# Substitutions in a minibinder against IprA

The target is the IprA winged helix-turn-helix domain-containing protein from Enterobacterales.

Target sequence: MKRLIKPINSFKKVIDVLLPYSDLITTDLSTQEKAIKIDSEFAKFFLLEQGYINMRRINDNLIIATFFSPYIIGLSFYSGAEIYYSIELGESCKIYQIPRVSALNAIKKHDLYREWMRIISYKISFLYARDISLFRHDNKEVICSLLSHLMTLPTEFRENITAIKYIEQRCTLSRSCIQRMLFSLKKEGCIEIIDGYLTKVLVLPIESYY

Starting binder: DDDFDFDLSSIKNVMKARGLSAAREFYSTLLLYEDDPKERKKIKKQLKESKKTIRKHGPRPVIKKLLKILKKLIN

None of these binders has been made or assayed; all structures and binding outcomes are predictions.

## Leu8Phe + Tyr33Pro

Q: Does Leu8Phe + Tyr33Pro give better predicted affinity than the starting binder has?

A: No, far poorer. In binder helix 1, Tyr33 rests against target Lys108 and Tyr113. Proline keeps only Tyr113, and the binder shifts, possibly because proline also distorts helices. Loop position 8 makes no lasting contact either way.

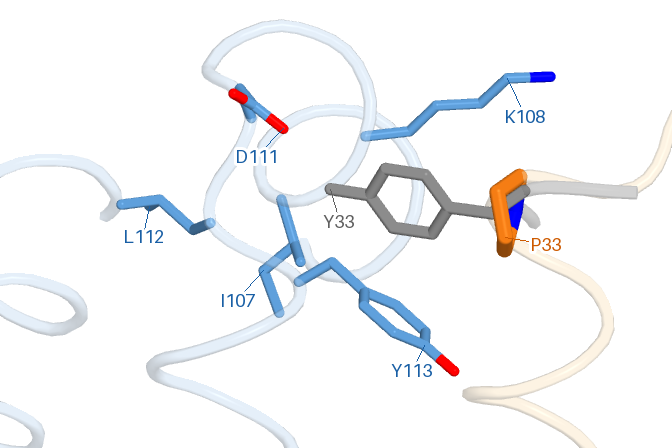
Tyr33Pro near target Lys108 and Tyr113, with the old side chain gray, the new one orange and target residues blue. Here and below, any dashes link polar atoms that lie close in one sampled model; a bond that most other predictions lack is treated as absent in the text.

## Arg18Met + Glu25Ala

Q: In what direction, if any, does Arg18Met + Glu25Ala move predicted binding?

A: It stays about level. In helix 1, Met18 removes a positive charge near target Arg130 and reaches target Met55, while Ala25 gives up a salt bridge to target Arg100. Gain and loss may cancel.

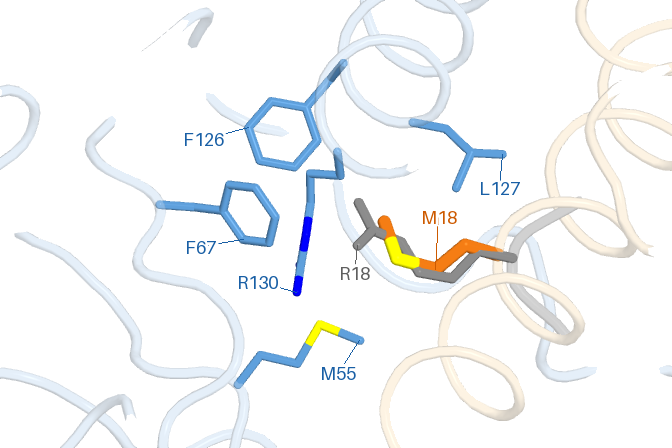
Arg18Met near target Met55, Phe126, Leu127 and Arg130.

## Leu30Phe + Leu32Phe + Arg60Val

Q: Is this candidate predicted to be better, worse or tied?

A: Tied. Position 30 keeps touching target Met117, while Phe32 trades target Lys108 for Val101 and Asn105 as the binder shifts. In helix 3, Val60 replaces a salt bridge to target Asp131 with contact against Tyr128.

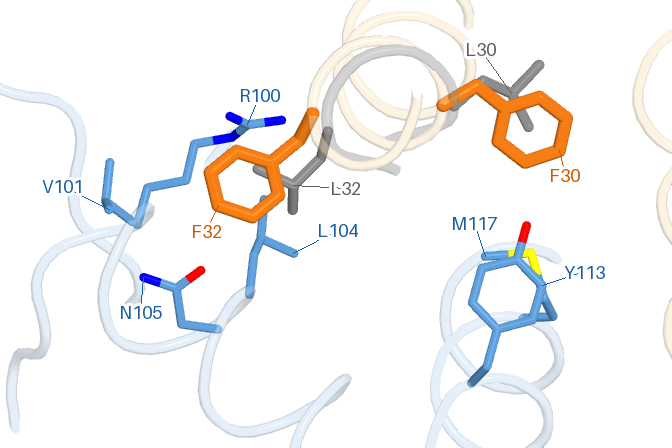
Leu32Phe and Leu30Phe near target Val101, Leu104 and Met117, with the old binder overlaid on the new pose.

## Phe6Trp + Ala17Leu + Arg24Lys

Q: With these substitutions, is modelled binding tightened or loosened?

A: Seemingly neither. Loop residue Trp6 finds no stable partner, position 17 moves from target Tyr78 to Tyr84, and Lys24 keeps a positive charge while only grazing the target.

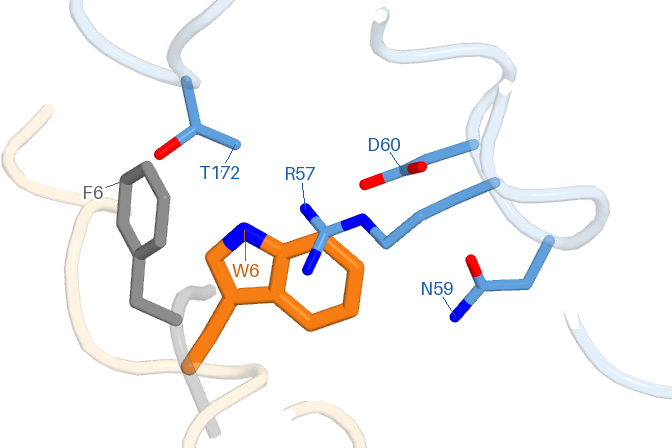
Phe6Trp near target Arg57, Asn59 and Thr172, with the old binder overlaid on the new pose.

## Ser21Glu + Leu32Tyr

Q: Does Ser21Glu + Leu32Tyr improve predicted affinity over the starting binder?

A: Yes, and this becomes the best design so far. Ser21 hydrogen-bonds to the backbone of target Leu75 and Ser76; the longer Glu21 bonds to target Tyr84 instead. Tyr32 stays on target Leu104 and exchanges a backbone hydrogen bond to Lys108 for a bond to Asn105.

The binder shifts, pairing its Glu25 with target Lys123 and its Phe26 with target Ile120. Either substitution, or the new seating, could explain the gain.

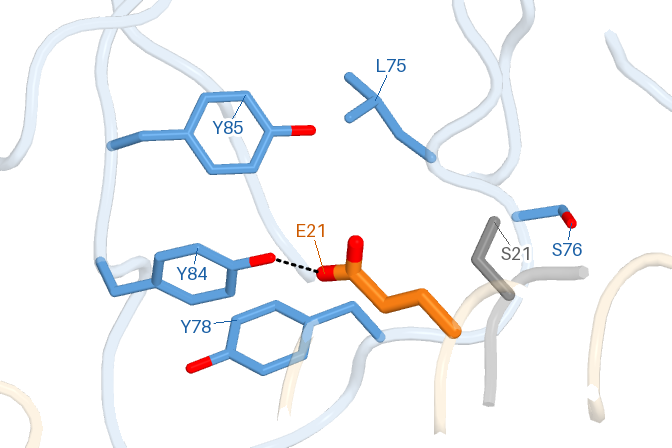
Ser21Glu near target Leu75, Ser76 and Tyr84.

## Asp1Asn + Glu21Lys + Pro61Lys

Q: Which way, if any, do these substitutions move predicted binding?

A: Downward. Lys21 leaves target Tyr84 for the Gly74 backbone, Leu75 and Ser76, and binder Glu25 loses its salt bridge. Positions 1 and 61 have no lasting contacts, so the charge reversal at 21 is the likeliest cause.

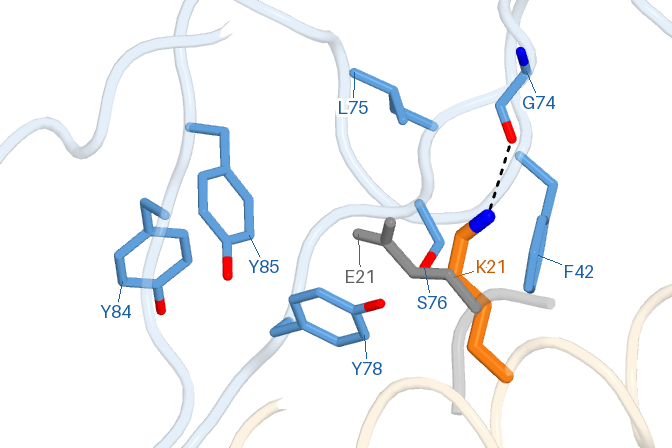
Glu21Lys near target Gly74, Leu75, Ser76 and Tyr84.

## Tyr32Ala + Arg60Lys

Q: Which predicted label fits Tyr32Ala + Arg60Lys: better, worse or tie?

A: Worse. Ala32 loses target Leu104 and Asn105. Lys60 stays positive but merely brushes target Tyr128 and Asp131, where arginine packs and forms a salt bridge. Either loss of reach could matter.

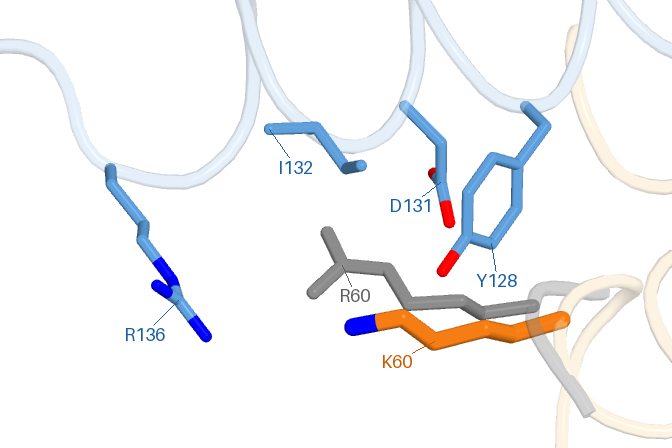
Arg60Lys near target Tyr128 and Asp131.

## Glu21Tyr + Thr29Asp + Pro59Arg

Q: Does this candidate tighten or loosen predicted binding?

A: It loosens it greatly. No reliable pose emerges, so the new contacts are unknown. Beforehand, Glu21 bonds to target Tyr84, Thr29 lies against target Ile120, and Pro59 skims target Asp131. Burying aspartate's charge beside isoleucine is one plausible penalty.

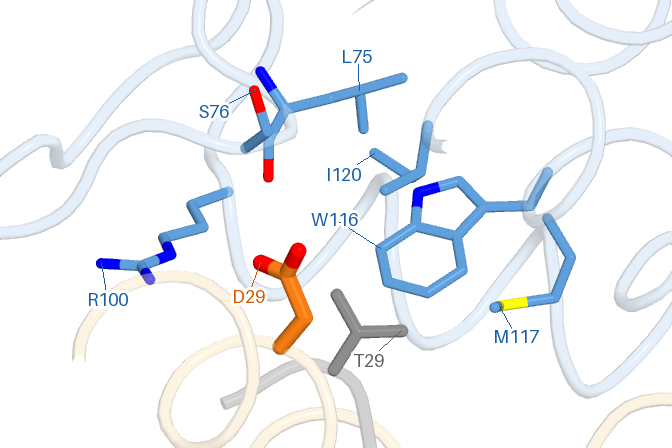
Thr29Asp with target Trp116, Met117 and Ile120.

## Arg24Gly + Glu25Asn

Q: Does Arg24Gly + Glu25Asn beat the best design so far in predicted affinity?

A: No, it is poorer. Asn25 swaps the salt bridge with target Lys123 for contact with Phe45 and a hydrogen bond to Arg100, and the binder shifts. Position 24 hardly engages the target either way, but glycine may destabilize helix 1.

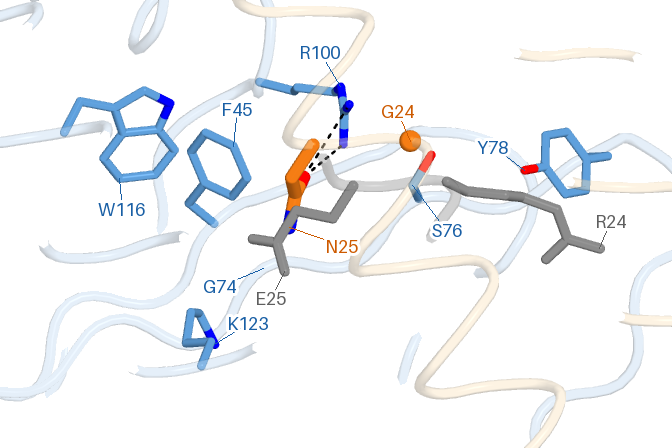
Glu25Asn and Arg24Gly near target Phe45, Arg100 and Lys123.

## Asp1Gly + Arg24Met

Q: In what direction, if any, does Asp1Gly + Arg24Met move computed binding?

A: It stays put. Met24 settles against target Tyr78, which arginine only skims, without evident benefit. Position 1 remains free of stable contacts.

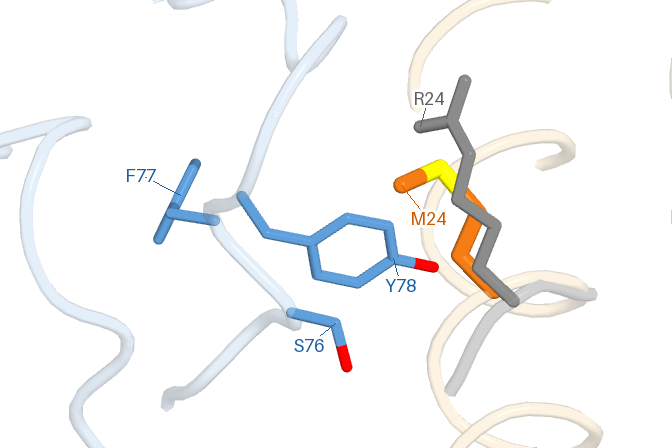
Arg24Met near target Ser76, Phe77 and Tyr78.

## Ser10Tyr + Arg60Gln

Q: Is Ser10Tyr + Arg60Gln better, worse or tied in predicted binding?

A: Far worse. The binder sits differently: loop position 10 leaves the edge of target Arg57 for a patch including Met1, Ser125 and Tyr128. Gln60 loses arginine's hold on target Tyr128 and Asp131. Either substitution might drive the rearrangement.

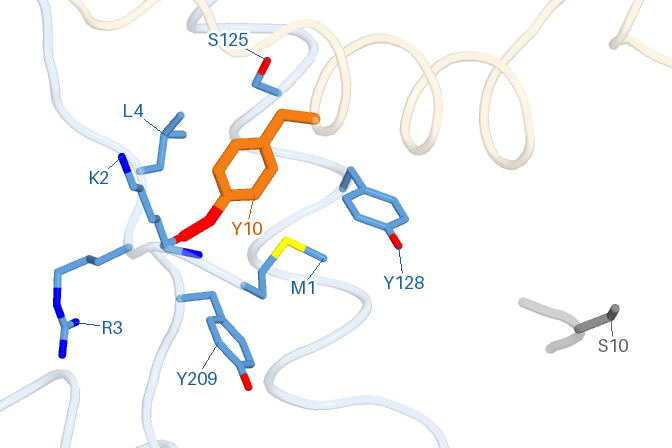
Ser10Tyr near target Met1, Ser125 and Tyr128, with the old binder overlaid on the new pose.

## Glu21Leu + Tyr32Gln

Q: With Glu21Leu + Tyr32Gln, is binding expected to tighten or loosen?

A: To loosen, by a wide margin. Leu21 touches target Phe42, Ser76, Phe77 and Tyr78, but its side chain cannot hydrogen-bond to Tyr84. Gln32 keeps target Leu104 and loses Asn105. Binder Glu25 returns to target Arg100, suggesting that the improved seating is undone.

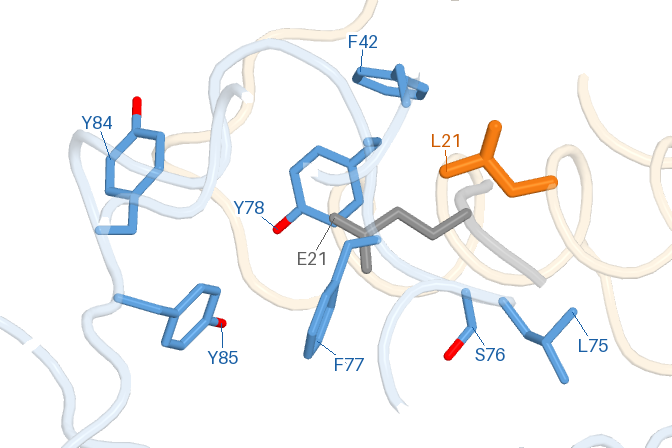
Glu21Leu near target Phe42, Phe77, Tyr78 and Tyr84.

## Met15Val + Phe26Tyr

Q: Does Met15Val + Phe26Tyr give better predicted affinity than the best design so far?

A: No, poorer affinity. In helix 1, Met15 spans target Leu127, Arg130, Asp131 and Leu134, whereas the short, branched valine meets only Phe135. Position 26 moves from target Ile120 to Met117, and binder Arg60 loses its salt bridge. The substitutions' effects cannot be separated.

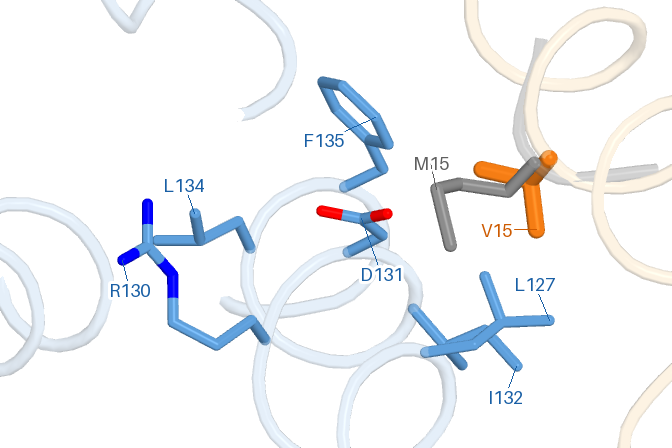
Met15Val near target Leu127, Leu134 and Phe135.

## Asp1Met + Ser9Asn

Q: Which way, if any, does Asp1Met + Ser9Asn move predicted binding?

A: Neither way. Met1 finds no lasting partner, and Asn9 drops a backbone hydrogen bond to target Arg57, so that loop contact appears dispensable.

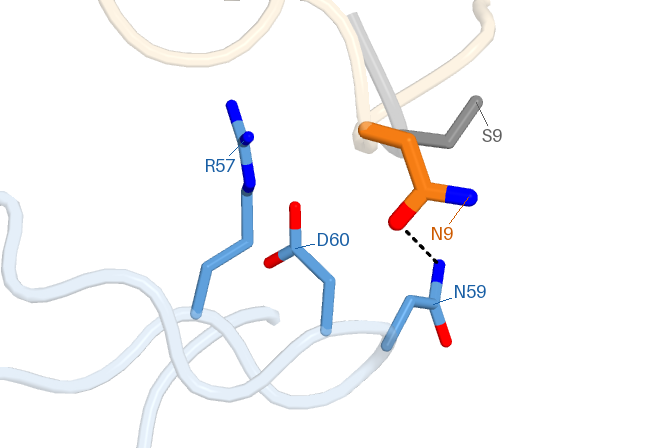
Ser9Asn near target Arg57, Asn59 and Asp60.

## Asp3Asn + Tyr33Val

Q: Does the prediction make Asp3Asn + Tyr33Val better, worse or a tie?

A: Worse. Val33 retains target Tyr113 but loses Leu104 and Lys108. Loop residue Asn3 gains a backbone hydrogen bond to target Thr172, apparently too little to offset the missing ring.

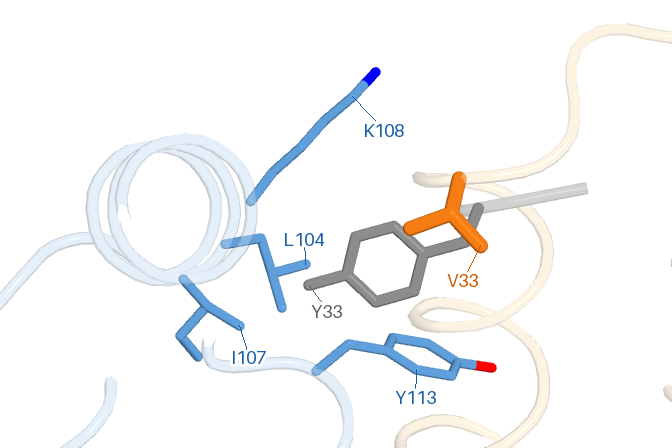
Tyr33Val near target Leu104, Lys108 and Tyr113.

## Ala17Thr + Ile63Leu

Q: With Ala17Thr + Ile63Leu, is modelled binding tightened or loosened?

A: Neither, by the look of it. Thr17 keeps alanine's contact with target Tyr84. In helix 3, Leu63 covers target Ile124, Leu127 and Tyr128, as the similarly sized isoleucine does.

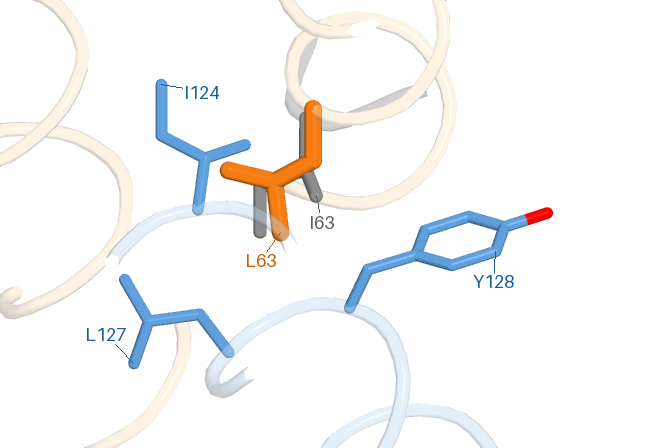
Ile63Leu near target Ile124, Leu127 and Tyr128.

## Tyr32Phe + Ile63Leu + Leu70Ile

Q: Does this candidate improve predicted affinity?

A: Yes, and it becomes the best design so far. Without the hydroxyl, Phe32 loses its hydrogen bond but lies across target Val101, Leu104 and Asn105. Leu63 keeps the same partners, and Ile70 in helix 3 retains target Met117 and Ser121 while leaving Ile120. Binder Arg60 also engages target Asp131 more fully.

Ile63Leu ties when paired with Ala17Thr, which hints at positions 32 or 70, but neither is isolated.

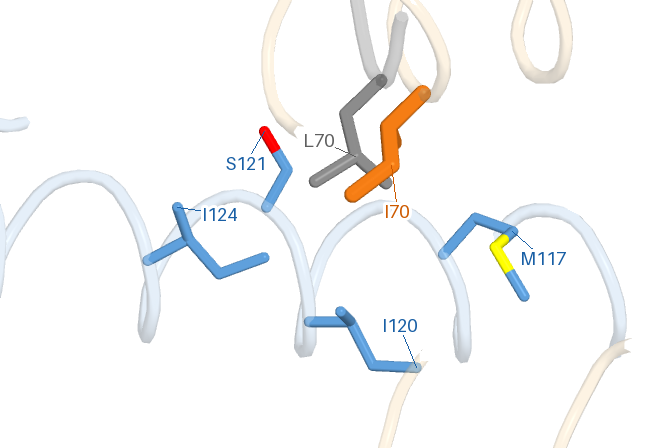
Leu70Ile near target Met117, Ile120 and Ser121.

## Met15Asn + Arg18Gln + Tyr33Phe

Q: In what direction, if any, do these substitutions move predicted binding?

A: It stays about the same, so they are not kept. Asn15 and Gln18 both hydrogen-bond to target Arg130, and the like-charge pairing disappears, perhaps compensating for methionine's lost packing. Phe33 loses target Leu104 but keeps Lys108 and Tyr113 as the binder shifts.

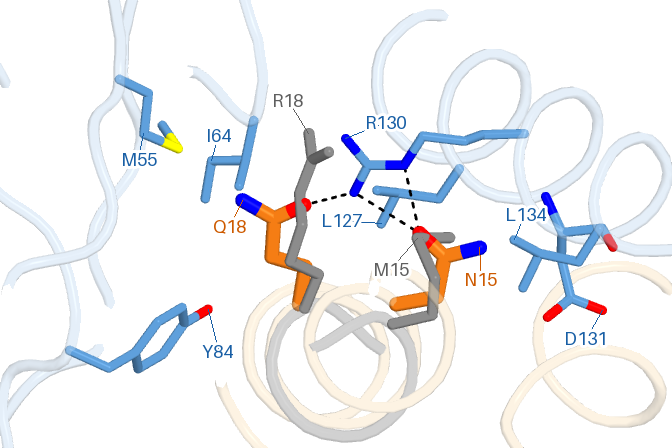
Arg18Gln and Met15Asn near target Leu127, Arg130 and Leu134.

## Ser21Glu + Leu32Phe + Ile63Leu + Leu70Ile

The best design overall carries these substitutions and is predicted to bind far better than the start, with a confidently modelled interface.

Final sequence: DDDFDFDLSSIKNVMKARGLEAAREFYSTLLFYEDDPKERKKIKKQLKESKKTIRKHGPRPVLKKLLKIIKKLIN

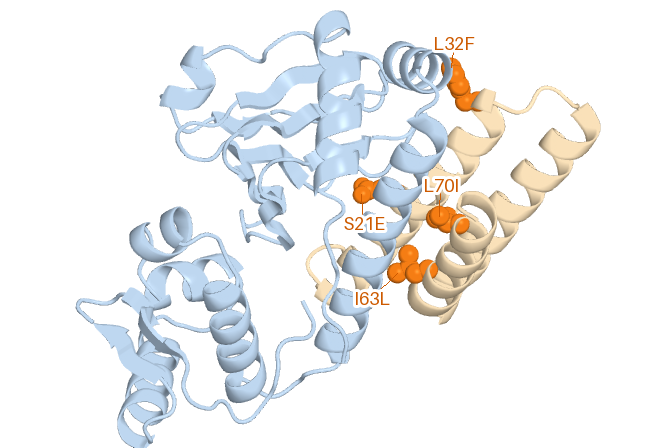
The final complex, with the target pale blue, the binder pale orange and side chains that differ from the start as orange spheres.

## What this target wants from a binder

The predictions favor hydrophobic side chains from binder helices 1 and 3 along the target's helical stretch from Met117 to Tyr128. Binder Phe26, Leu63, Leu66, Leu67, Ile70 and Ile74 supply them, beside an uncharged Thr29. They also favor aromatic rings at binder positions 32 and 33, around target Leu104, Lys108 and Tyr113, and glutamate at 21, bonded to target Tyr84.

Binder Glu25 and Arg60 pair with target Lys123 and Asp131, although each can be replaced in the starting design without net loss. Binder position 15 accepts methionine for packing or, alongside Gln18, asparagine for hydrogen bonding. Positions 1, 9 and 17 appear tolerant.

The predictions disfavor candidates with proline or valine at 33, alanine or glutamine at 32, lysine, leucine or tyrosine at 21, aspartate at 29, glycine at 24, or lysine or glutamine at 60. Each comes with other substitutions, so the individual blame remains an inference.